Student: The target is ATP synthase subunit delta from Eubacteriales: MAELVSKRYASALFELAFEEQKHHKVQEELAFIRSCIEDEPSFFELLKSPLITADEKKDIISNIFRDRVCMEVLNFLYIIIDKGREAYIKDIVNEYILLVDSVQNKVDAVAITAVPMEKQDLLMLQANLSKSSGKNIQLQNQVDPTIIGGVLVKIGDKVIDGTIKNRLATMQEQLSKILV

The starting nanobody, numbered sequentially, is: QVQLVESGGGLVQPGGSLRLSCAASGSISNALLMGWYRQAPGKQRELVAHIYRGDQTEYADSVKGRFTISRDNAKNTVYLQMNSLKPEDTAVYYCNEIQLYPVRRPGLSVSEFVSWGQGTQVTVSS

Modelled complex:
């Protein structure tokens, strides 16, 4: 339940920020808010308290953040208060950061094989390439009957020649040279 | 900024009682919240109880029915009556005050809303 709420709020803010090309600026501002909550635990307890009215919470938030964050982030905090989701603030920030990371690290690639790859083999190769490269590899299979054994991974105009015989370490090295 | 000094901590057997006091150097009648927090070794500081400006109270689930927060505005003092004490209540107990209307200025930090005492040790051991 907490994960679902946090993903929903983070996604809504991310979509708005991404459309305006300010998703990195918003990430920095959210990280600042998280650090404030982490550095002063009673501040987080104040935000969660049912004894403090929404208007009082917004006044405090405004006093601290109005000149430190963009209007979109300030308004987002007000929405969190109005919806009673203050307890999720740290989780929302963490989910937002994951969204920025996933877009920033995305790399499209094609696995070229002589015959179609099994779906599980394609997913395993995608996972191994992603882990090895530190990027979010989105791998599609394309069949080219003219190749002689193995797997060719294409990224843009560049091709990494890999054989099925456990040459993943070699492909990882070549991939690192291409993705610099 | 109000200075806060806790007292009343000590060693007590399980099932026993203690009353903590938090004396403020100035008026507490207009503080947004007064509260008690506690921190056991190796743990994060956690909320125990709050008392709001209108004398409404809230408690952590772990202490409900056993602890009572109260205040005496004439003495500028907040109390925590702790009954039916358990070994897991062992911690340093801190009093705090949260202001509603801090002075605005560039670089205002969250800590400027909050005043903390130095803490008093409560140990529950047989």
């Amino acid at each position: 339940m907490a994960e679902l709420v946090s993903k929903r709020y983070a996604s809504a803010l991310f979509e708005l920020a991404f459309e305006e090309q300010k998703h990195h600026k918003v990430q920095e501002e959210l990280a600042f808010i998280r650090s404030c909550i982490e550095d002063e635990p009673s501040f987080f307890e104040l935000l969660k308290s049912p004894l403090i009215t929404a208007d009082e919470k917004k006044d405090i938030i405004s006093n601290i953040f109005r000149d430190r964050v963009c209007m979109e982030v300030l308004n987002f905090l007000y929405i969190i208060i109005d919806k009673g989701r203050e307890a999720y603030i740290k989780d929302i920030v963490n989910e937002y950061i994951l969204l920025v990371d996933s877009v920033q690290n995305k790399v499209d690639a094609v696995a070229i094989t002589a015959v179609p790859m099994e779906k599980q083999d394609l997913l395993m190769l995608q996972a191994n390439l992603s882990k090895s490269s530190g990027k979010n590899i989105q791998l599609q299979n394309q069949v080219d009957p003219t190749i002689i054994g193995g797997v060719l991974v294409k990224i843009g105009d560049k091709v990494i020649d890999g054989t099925i015989k456990n040459r993943l370490a070699t492909m990882q090295e070549q991939l690192s040279k291409i993705l610099v | 900024q109000v200075q806060l000094v806790e007292s009343g901590g000590g060693l007590v057997q399980p099932g026993g009682s203690l009353r903590l006091s938090c004396a403020a150097s100035g008026s507490i009648s207009n503080a947004l919240l007064m509260g008690w927090y506690r921190q056991a070794p190796g743990k994060q500081r956690e909320l125990v109880a709050h008392i709001y400006r209108g004398d409404q109270t809230e408690y952590a689930d772990s202490v409900k029915g056993r602890f009572t927060i109260s205040r005496d505005n004439a003495k500028n003092t907040v109390y925590l009556q702790m009954n039916s004490l358990k070994p897991e209540d062992t911690a340093v107990y801190y009093c705090n005050e949260i202001q509603l209307y801090p002075v605005r200025r560039p670089g205002l930090s969250v800590s400027e809303f909050v005043s903390w005492g130095q803490g008093t040790q409560v140990t529950v051991s047989s």

Tutor: All structures and binding outcomes here are computed predictions rather than measurements.

Student: Binder T57 grazes target L51, binder L108 grazes target N63 and R68, and binder Q99 and E112 have no steady partner. Does T57→I/Q99→D/L108→I/E112→D enhance binding?

Tutor: No, predicted binding is essentially unaltered. Both isoleucines remain peripheral and the aspartates find no partner, so the parent stays.

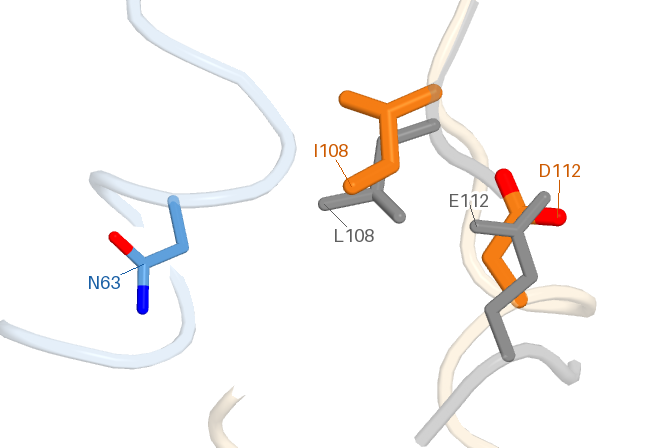
L108→I/E112→D near target N63, with old side chains gray, new ones orange and target residues blue. The close-ups each come from a single predicted structure, whose polar contacts are dashed; the text follows the consensus of the predictions, so the two can differ.

Student: In CDR2, E58 hydrogen-bonds to target S49 and packs against L51, which T57 grazes. In CDR3, N96 brushes target S42 and I98 meets L46. Is T57→S/E58→T/N96→K/I98→V an improvement?

Tutor: No, a large predicted regression, with no reliable pose. Shortening E58 and I98 may break their contacts, and lysine may fit poorly at 96.

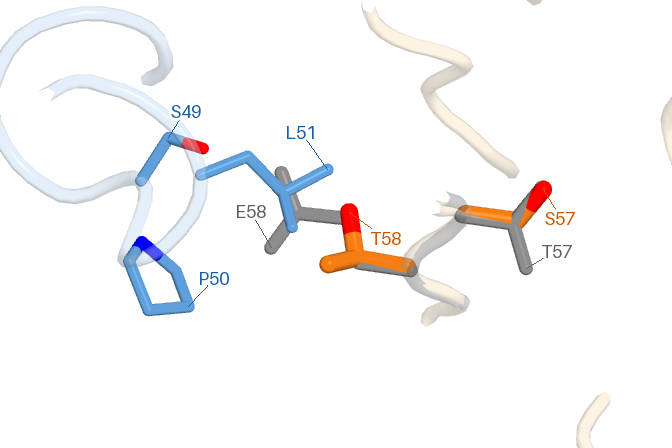
E58→T/T57→S overlaid on the parent's pose, beside target S49, P50 and L51.

Student: L33 contacts target I52, D55 is free, R104 faces the like-charged target R66, and L108 is peripheral. Would L33→A/D55→G/R104→L/L108→V loosen the hold?

Tutor: No, the modelled hold is about unchanged. A33 loses contact and binder R53 loses its salt bridge to target E56. Removing the repulsion and adding V108's backbone hydrogen bond to target R68 may compensate.

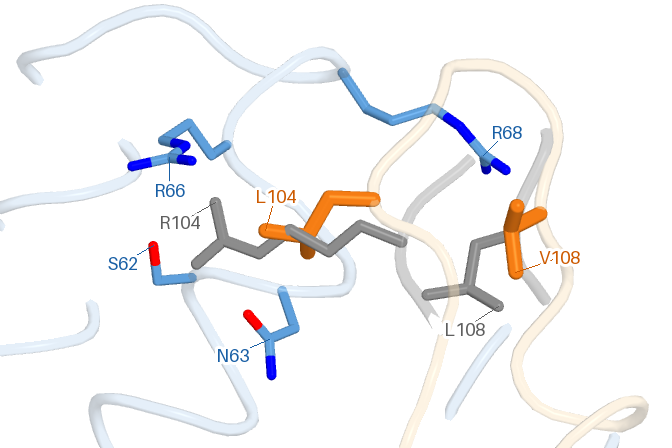
R104→L/L108→V near target S62, N63, R66 and R68.

Student: Y52 covers target L51 and I52 and hydrogen-bonds to E56, R53's partner. Is Y52→N/R53→Q/N96→Y/R104→L, which also alters the S42 and R66 neighbours, an upgrade?

Tutor: No, a predicted downgrade. N52 bonds to target L51's backbone and L104 meets N63, but Q53 barely reaches E56 and Y96 leaves S42. Reduced cover over hydrophobic I52 may contribute.

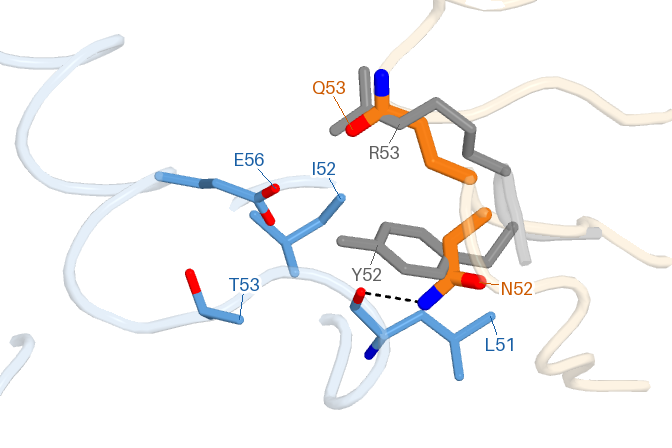
Y52→N/R53→Q beside target L51, I52, T53 and E56.

Student: CDR1's L32 touches target I52, G107 skims R68, and S111 is free. With R104 still near R66, where does L32→F/R104→Y/G107→A/S111→P stand?

Tutor: Level with the parent, as modelled. F32 additionally reaches target L46, while Y104 and P111 engage nothing. R53's salt bridge disappears, perhaps offsetting any gain.

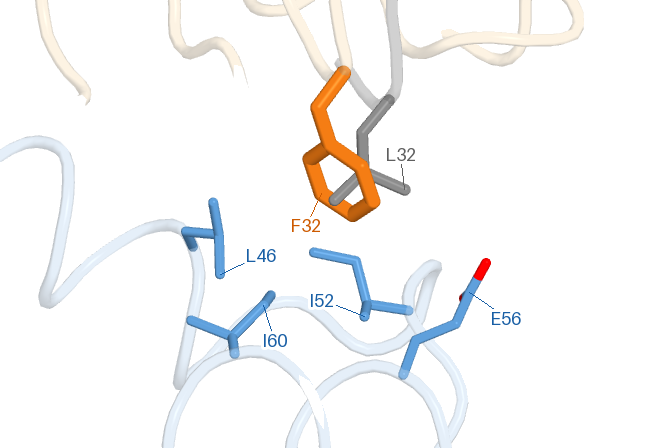
L32→F among target L46, I52, E56 and I60.

Student: Y52 covers target L51 and I52, R104 neighbours R66, and F113 rests on I64. Does Y52→I/R104→H/F113→R enhance binding?

Tutor: No, predicted binding falls sharply, and no dependable pose emerges. Putting arginine's charge against nonpolar I64 is a plausible cause.

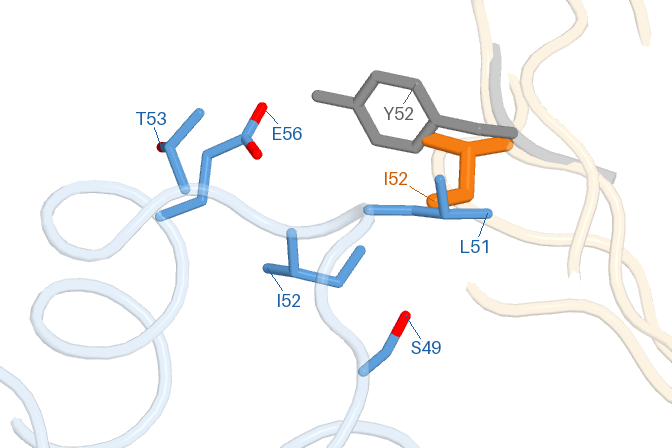
Y52→I overlaid on the parent's pose, near target S49, L51, I52 and E56.

Student: V110 nestles among target C36, E40, F43 and I64. V114 touches E40, F113 touches I64, and E58 bonds to S49. Is E58→L/V110→P/F113→I/V114→R an improvement?

Tutor: No, a predicted regression. P110 and I113 still pack, and R114 moves to target S42. But L58 cannot bond to S49, and framework W116 loses its hydrogen bond to target E40. Those polar losses may explain it.

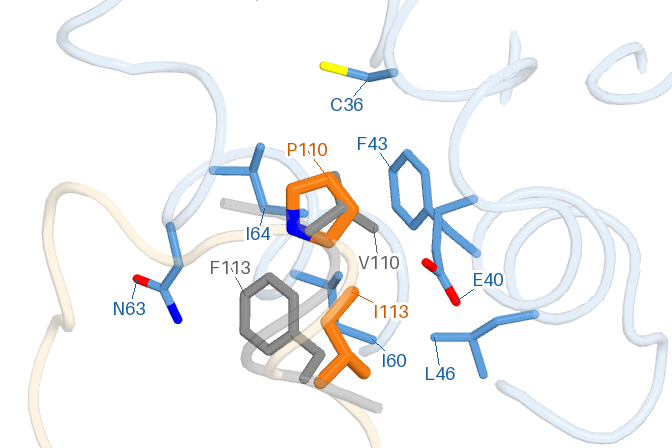
V110→P/F113→I against target C36, E40, F43 and I64.

Student: Q56 and L108 make glancing contacts, while Y52 and V110 pack as before. Would Y52→T/Q56→I/L108→V/V110→S loosen the hold?

Tutor: Yes, it loosens in the prediction. I56 packs against target L51, but T52 lets go of I52 and E56, and S110 retains only F43. Small, polar serine probably suits that largely hydrophobic hollow poorly.

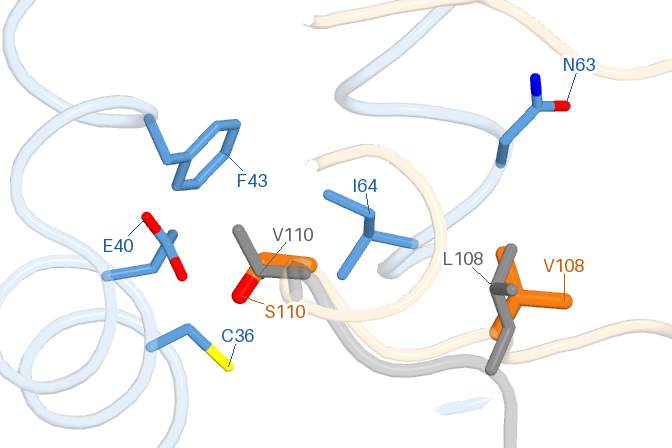
V110→S/L108→V near target C36, E40, F43, N63 and I64.

Student: S29 and Q99 are free, L108 skims target N63 and R68, and V110 fills the hollow. Is S29→E/Q99→D/L108→V/V110→P an upgrade?

Tutor: Yes, a predicted upgrade, and the new parent. P110 keeps valine's contacts, V108 settles onto target N63, and F113 adds F43. E29 and D99 remain free. Proline may steady CDR3, though no replacement is isolated.

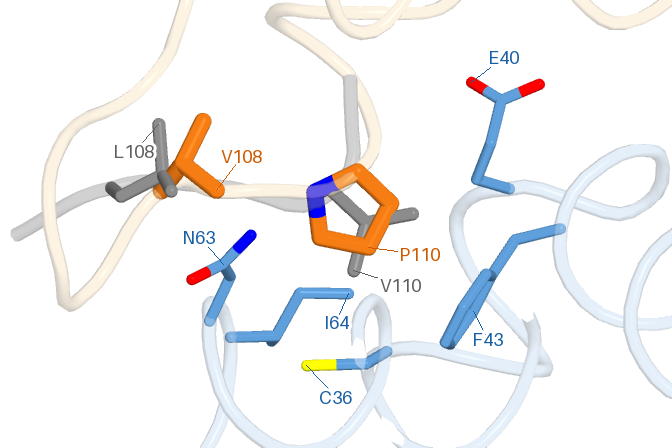
V110→P/L108→V beside target C36, E40, F43, N63 and I64.

Student: Y52 and E58 hold the target's S49 to I52 loop, F113 covers F43 and I64, and V114 touches E40. Where does Y52→W/E58→D/F113→W/V114→T stand?

Tutor: Far behind the parent, computationally. Both tryptophans pack and T114 bonds to E40, but the shorter D58 loses S49. Framework Y37 and W116 lose packing on target E45 and S42, respectively, suggesting the added bulk disturbs the fit.

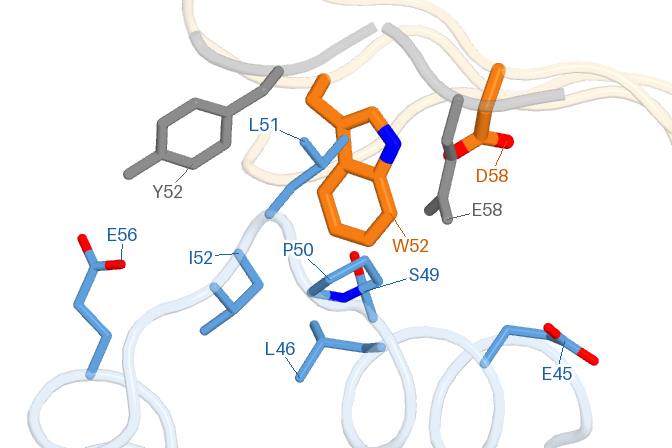
Y52→W/E58→D near target L46, S49, L51 and I52.

Student: R53 pairs with target E56, T57 grazes L51, and Y101 and S109 are free. Does R53→S/T57→I/Y101→E/S109→L enhance binding?

Tutor: Yes, predicted binding improves, and this mutant becomes the parent. L109 packs against target F32 and R68, plausibly burying more nonpolar surface. I57 remains marginal and S53 and E101 are unengaged, so the salt bridge appears dispensable.

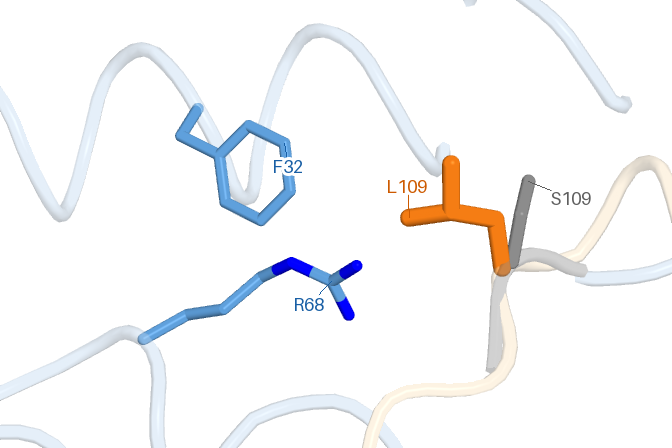
S109→L beside target F32 and R68.

Student: P110 contacts target C36, E40 and F43. R105 and P106 brush the N63 region, and S111 brushes E40. Is R105→P/P106→G/P110→R/S111→D an improvement?

Tutor: No, a severe predicted regression. The pose shifts, none of the new residues holds contact, and L32, Y37 and E58 lose packing. Arginine probably cannot fit the hollow, and moving prolines may reshape CDR3.

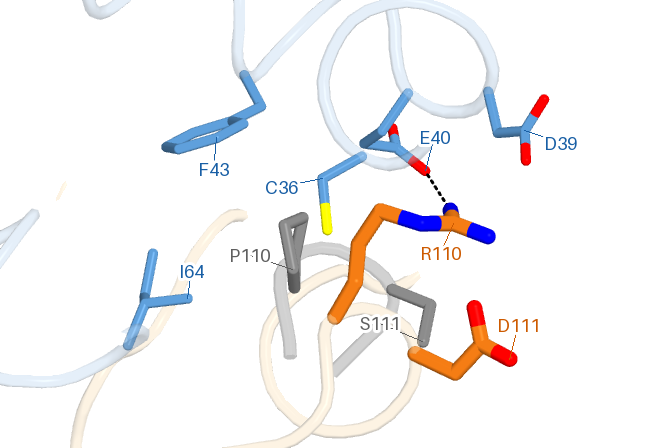
P110→R/S111→D near target C36, D39, E40, F43 and I64.

Student: Y52 now bonds to target S49 and covers L51 and I52. Q56 packs against L51, and V103 against N63, with a backbone hydrogen bond. Would Y52→G/Q56→S/V103→I loosen the hold?

Tutor: No, the modelled hold tightens, giving a new parent. G52 and S56 only graze L51, but binder L33 now packs against target L46, L51 and I52. Removing the ring may give it room. I103 keeps the backbone bond and takes over target I60 from binder L100.

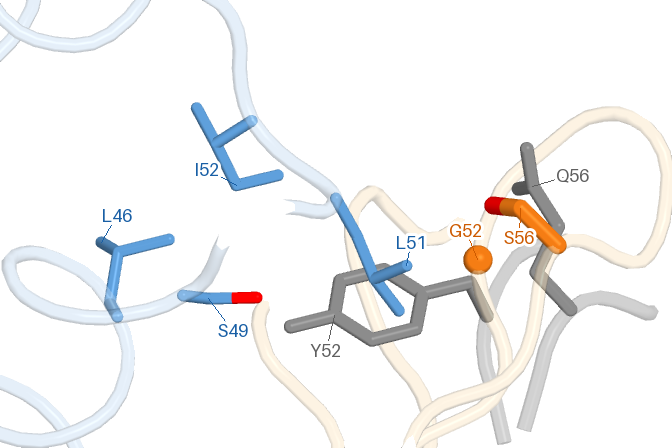
Y52→G/Q56→S near target L46, S49, L51 and I52.

Student: So L33 covers that patch, G52 skims it, and I103 touches target I60 and N63. Is L33→V/G52→Y/I103→V an upgrade?

Tutor: No, a predicted downgrade. Y52 regains its contacts, but V33 barely reaches target L46, V103 disengages, and binder H50 leaves target E45. Tyrosine apparently cannot make up for the close-packed leucine.

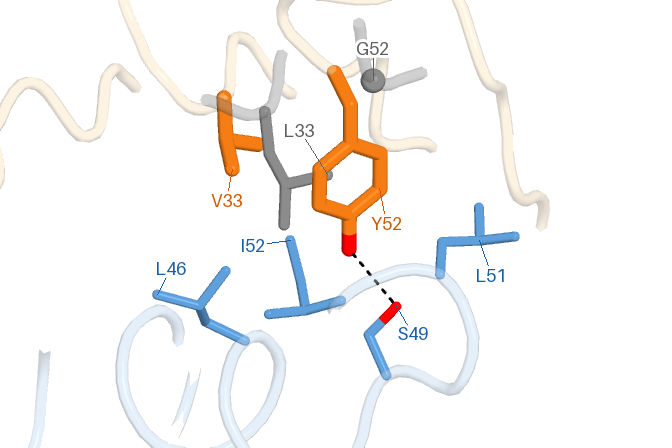
G52→Y/L33→V beside target L46, S49, L51 and I52.

Student: L32 touches target I52, G52 skims L51, E58 bonds to S49, and G107's backbone bonds to N63 and R68. Where does L32→D/G52→V/E58→V/G107→T stand?

Tutor: Well behind the parent in the prediction. The hydrogen bonds from 58 and 107 vanish, and D32 leaves I52. V52 packs against L51 and I52 while L33 loses both, suggesting competition for space.

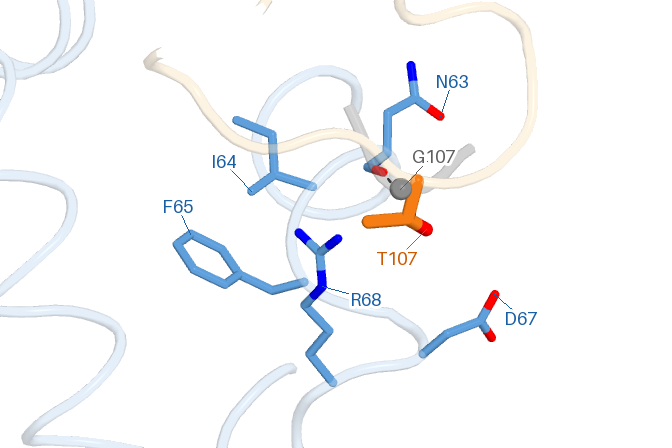
G107→T near target N63, I64 and R68.

Student: S56 grazes target L51, P102 is free, and I103 contacts I60 and N63. Does S56→Q/P102→R/I103→V enhance binding?

Tutor: No, predicted binding barely changes. Q56 packs against L51, R102 is free, and V103 preserves isoleucine's contacts. Tolerating both reversions hints that G52 drove the earlier gain.

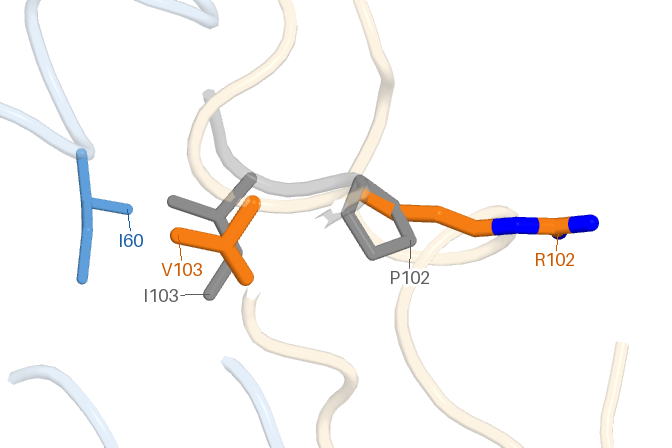
I103→V/P102→R near target I60.

Student: L33 and I98 both meet target L46, and I103 meets I60. Is L33→N/I98→T/I103→K an improvement?

Tutor: No, a large predicted regression, without a credible pose. Each replacement puts polar groups against hydrophobic surface, where shedding water is probably costly.

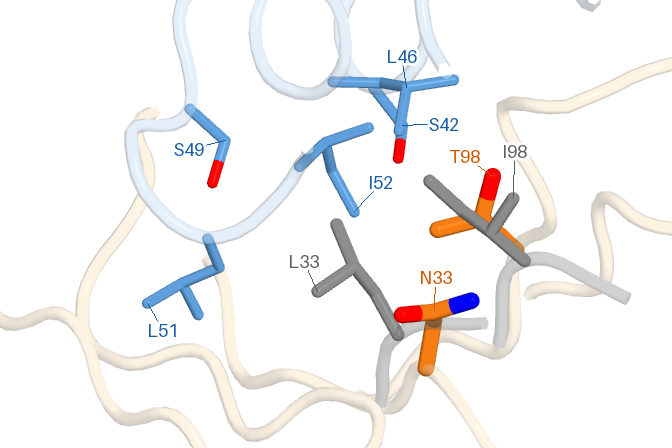
L33→N/I98→T overlaid on the parent's pose, near target S42, L46, L51 and I52.

Student: N96 now hydrogen-bonds to target S42, P106 brushes N63, G107 bonds to N63 and R68, and L109 rests on R68. Would N96→R/P106→N/G107→P/L109→F loosen the hold?

Tutor: Yes, the modelled hold loosens greatly, and the pose is unresolved. Proline lacks a backbone NH and restricts the turn, while arginine may crowd S42.

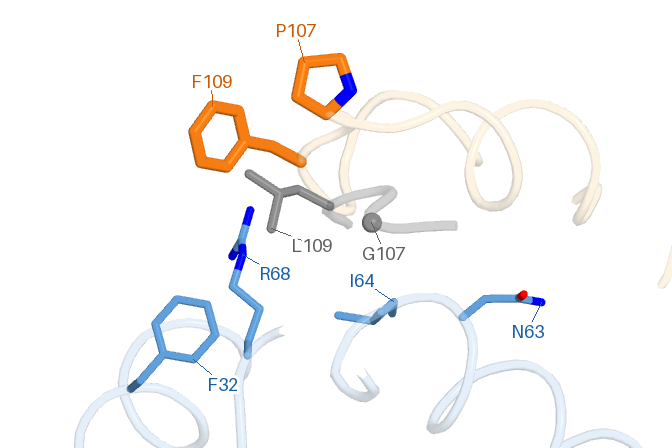
L109→F/G107→P overlaid on the parent's pose, near target F32, N63, I64 and R68.

Student: Which design comes out best?

Tutor: The one carrying S29→E/Y52→G/R53→S/Q56→S/T57→I/Q99→D/Y101→E/V103→I/L108→V/S109→L/V110→P. Its predicted binding is far better than the start's, with a confidently modelled interface: QVQLVESGGGLVQPGGSLRLSCAASGSIENALLMGWYRQAPGKQRELVAHIGSGDSIEYADSVKGRFTISRDNAKNTVYLQMNSLKPEDTAVYYCNEIDLEPIRRPGVLPSEFVSWGQGTQVTVSS

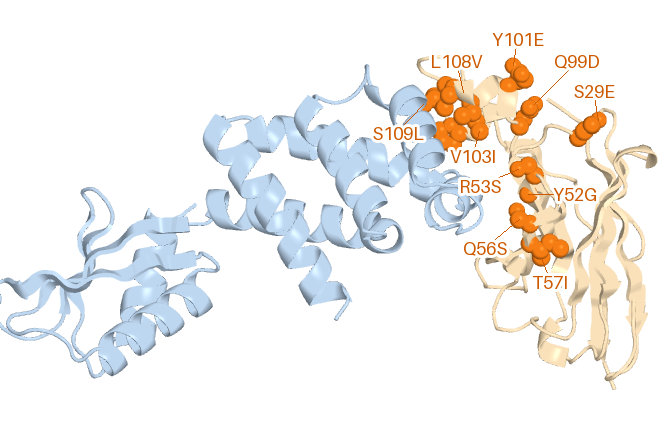
The final complex, target pale blue and binder pale orange, with side chains that differ from the start as orange spheres.

Student: What does this target want from a binder?

Tutor: The predictions favor hydrophobic cover in two areas. Binder L32, L33 and I98 cover the target's L46, L51 and I52 patch, with glycine at 52 apparently leaving room. In CDR3, compact, nonpolar P110 and aromatic F113 cover the target's F43 and I64 region, with isoleucine or valine at 103 on I60 and leucine at 109 on R68.

They also favor hydrogen bonds around that packing: binder E58 to target S49, N96 and Y37 to S42, W116 to E40, and G107's backbone to N63 and R68. Binder Y37, L47 and H50 rest against target E45.

Avoid polar or charged side chains on the hydrophobic patches, long or bulky ones at 96, threonine or proline at 107, and replacing E58. Each appears only in mutants predicted to bind worse, though always alongside other replacements, so individual blame remains an inference.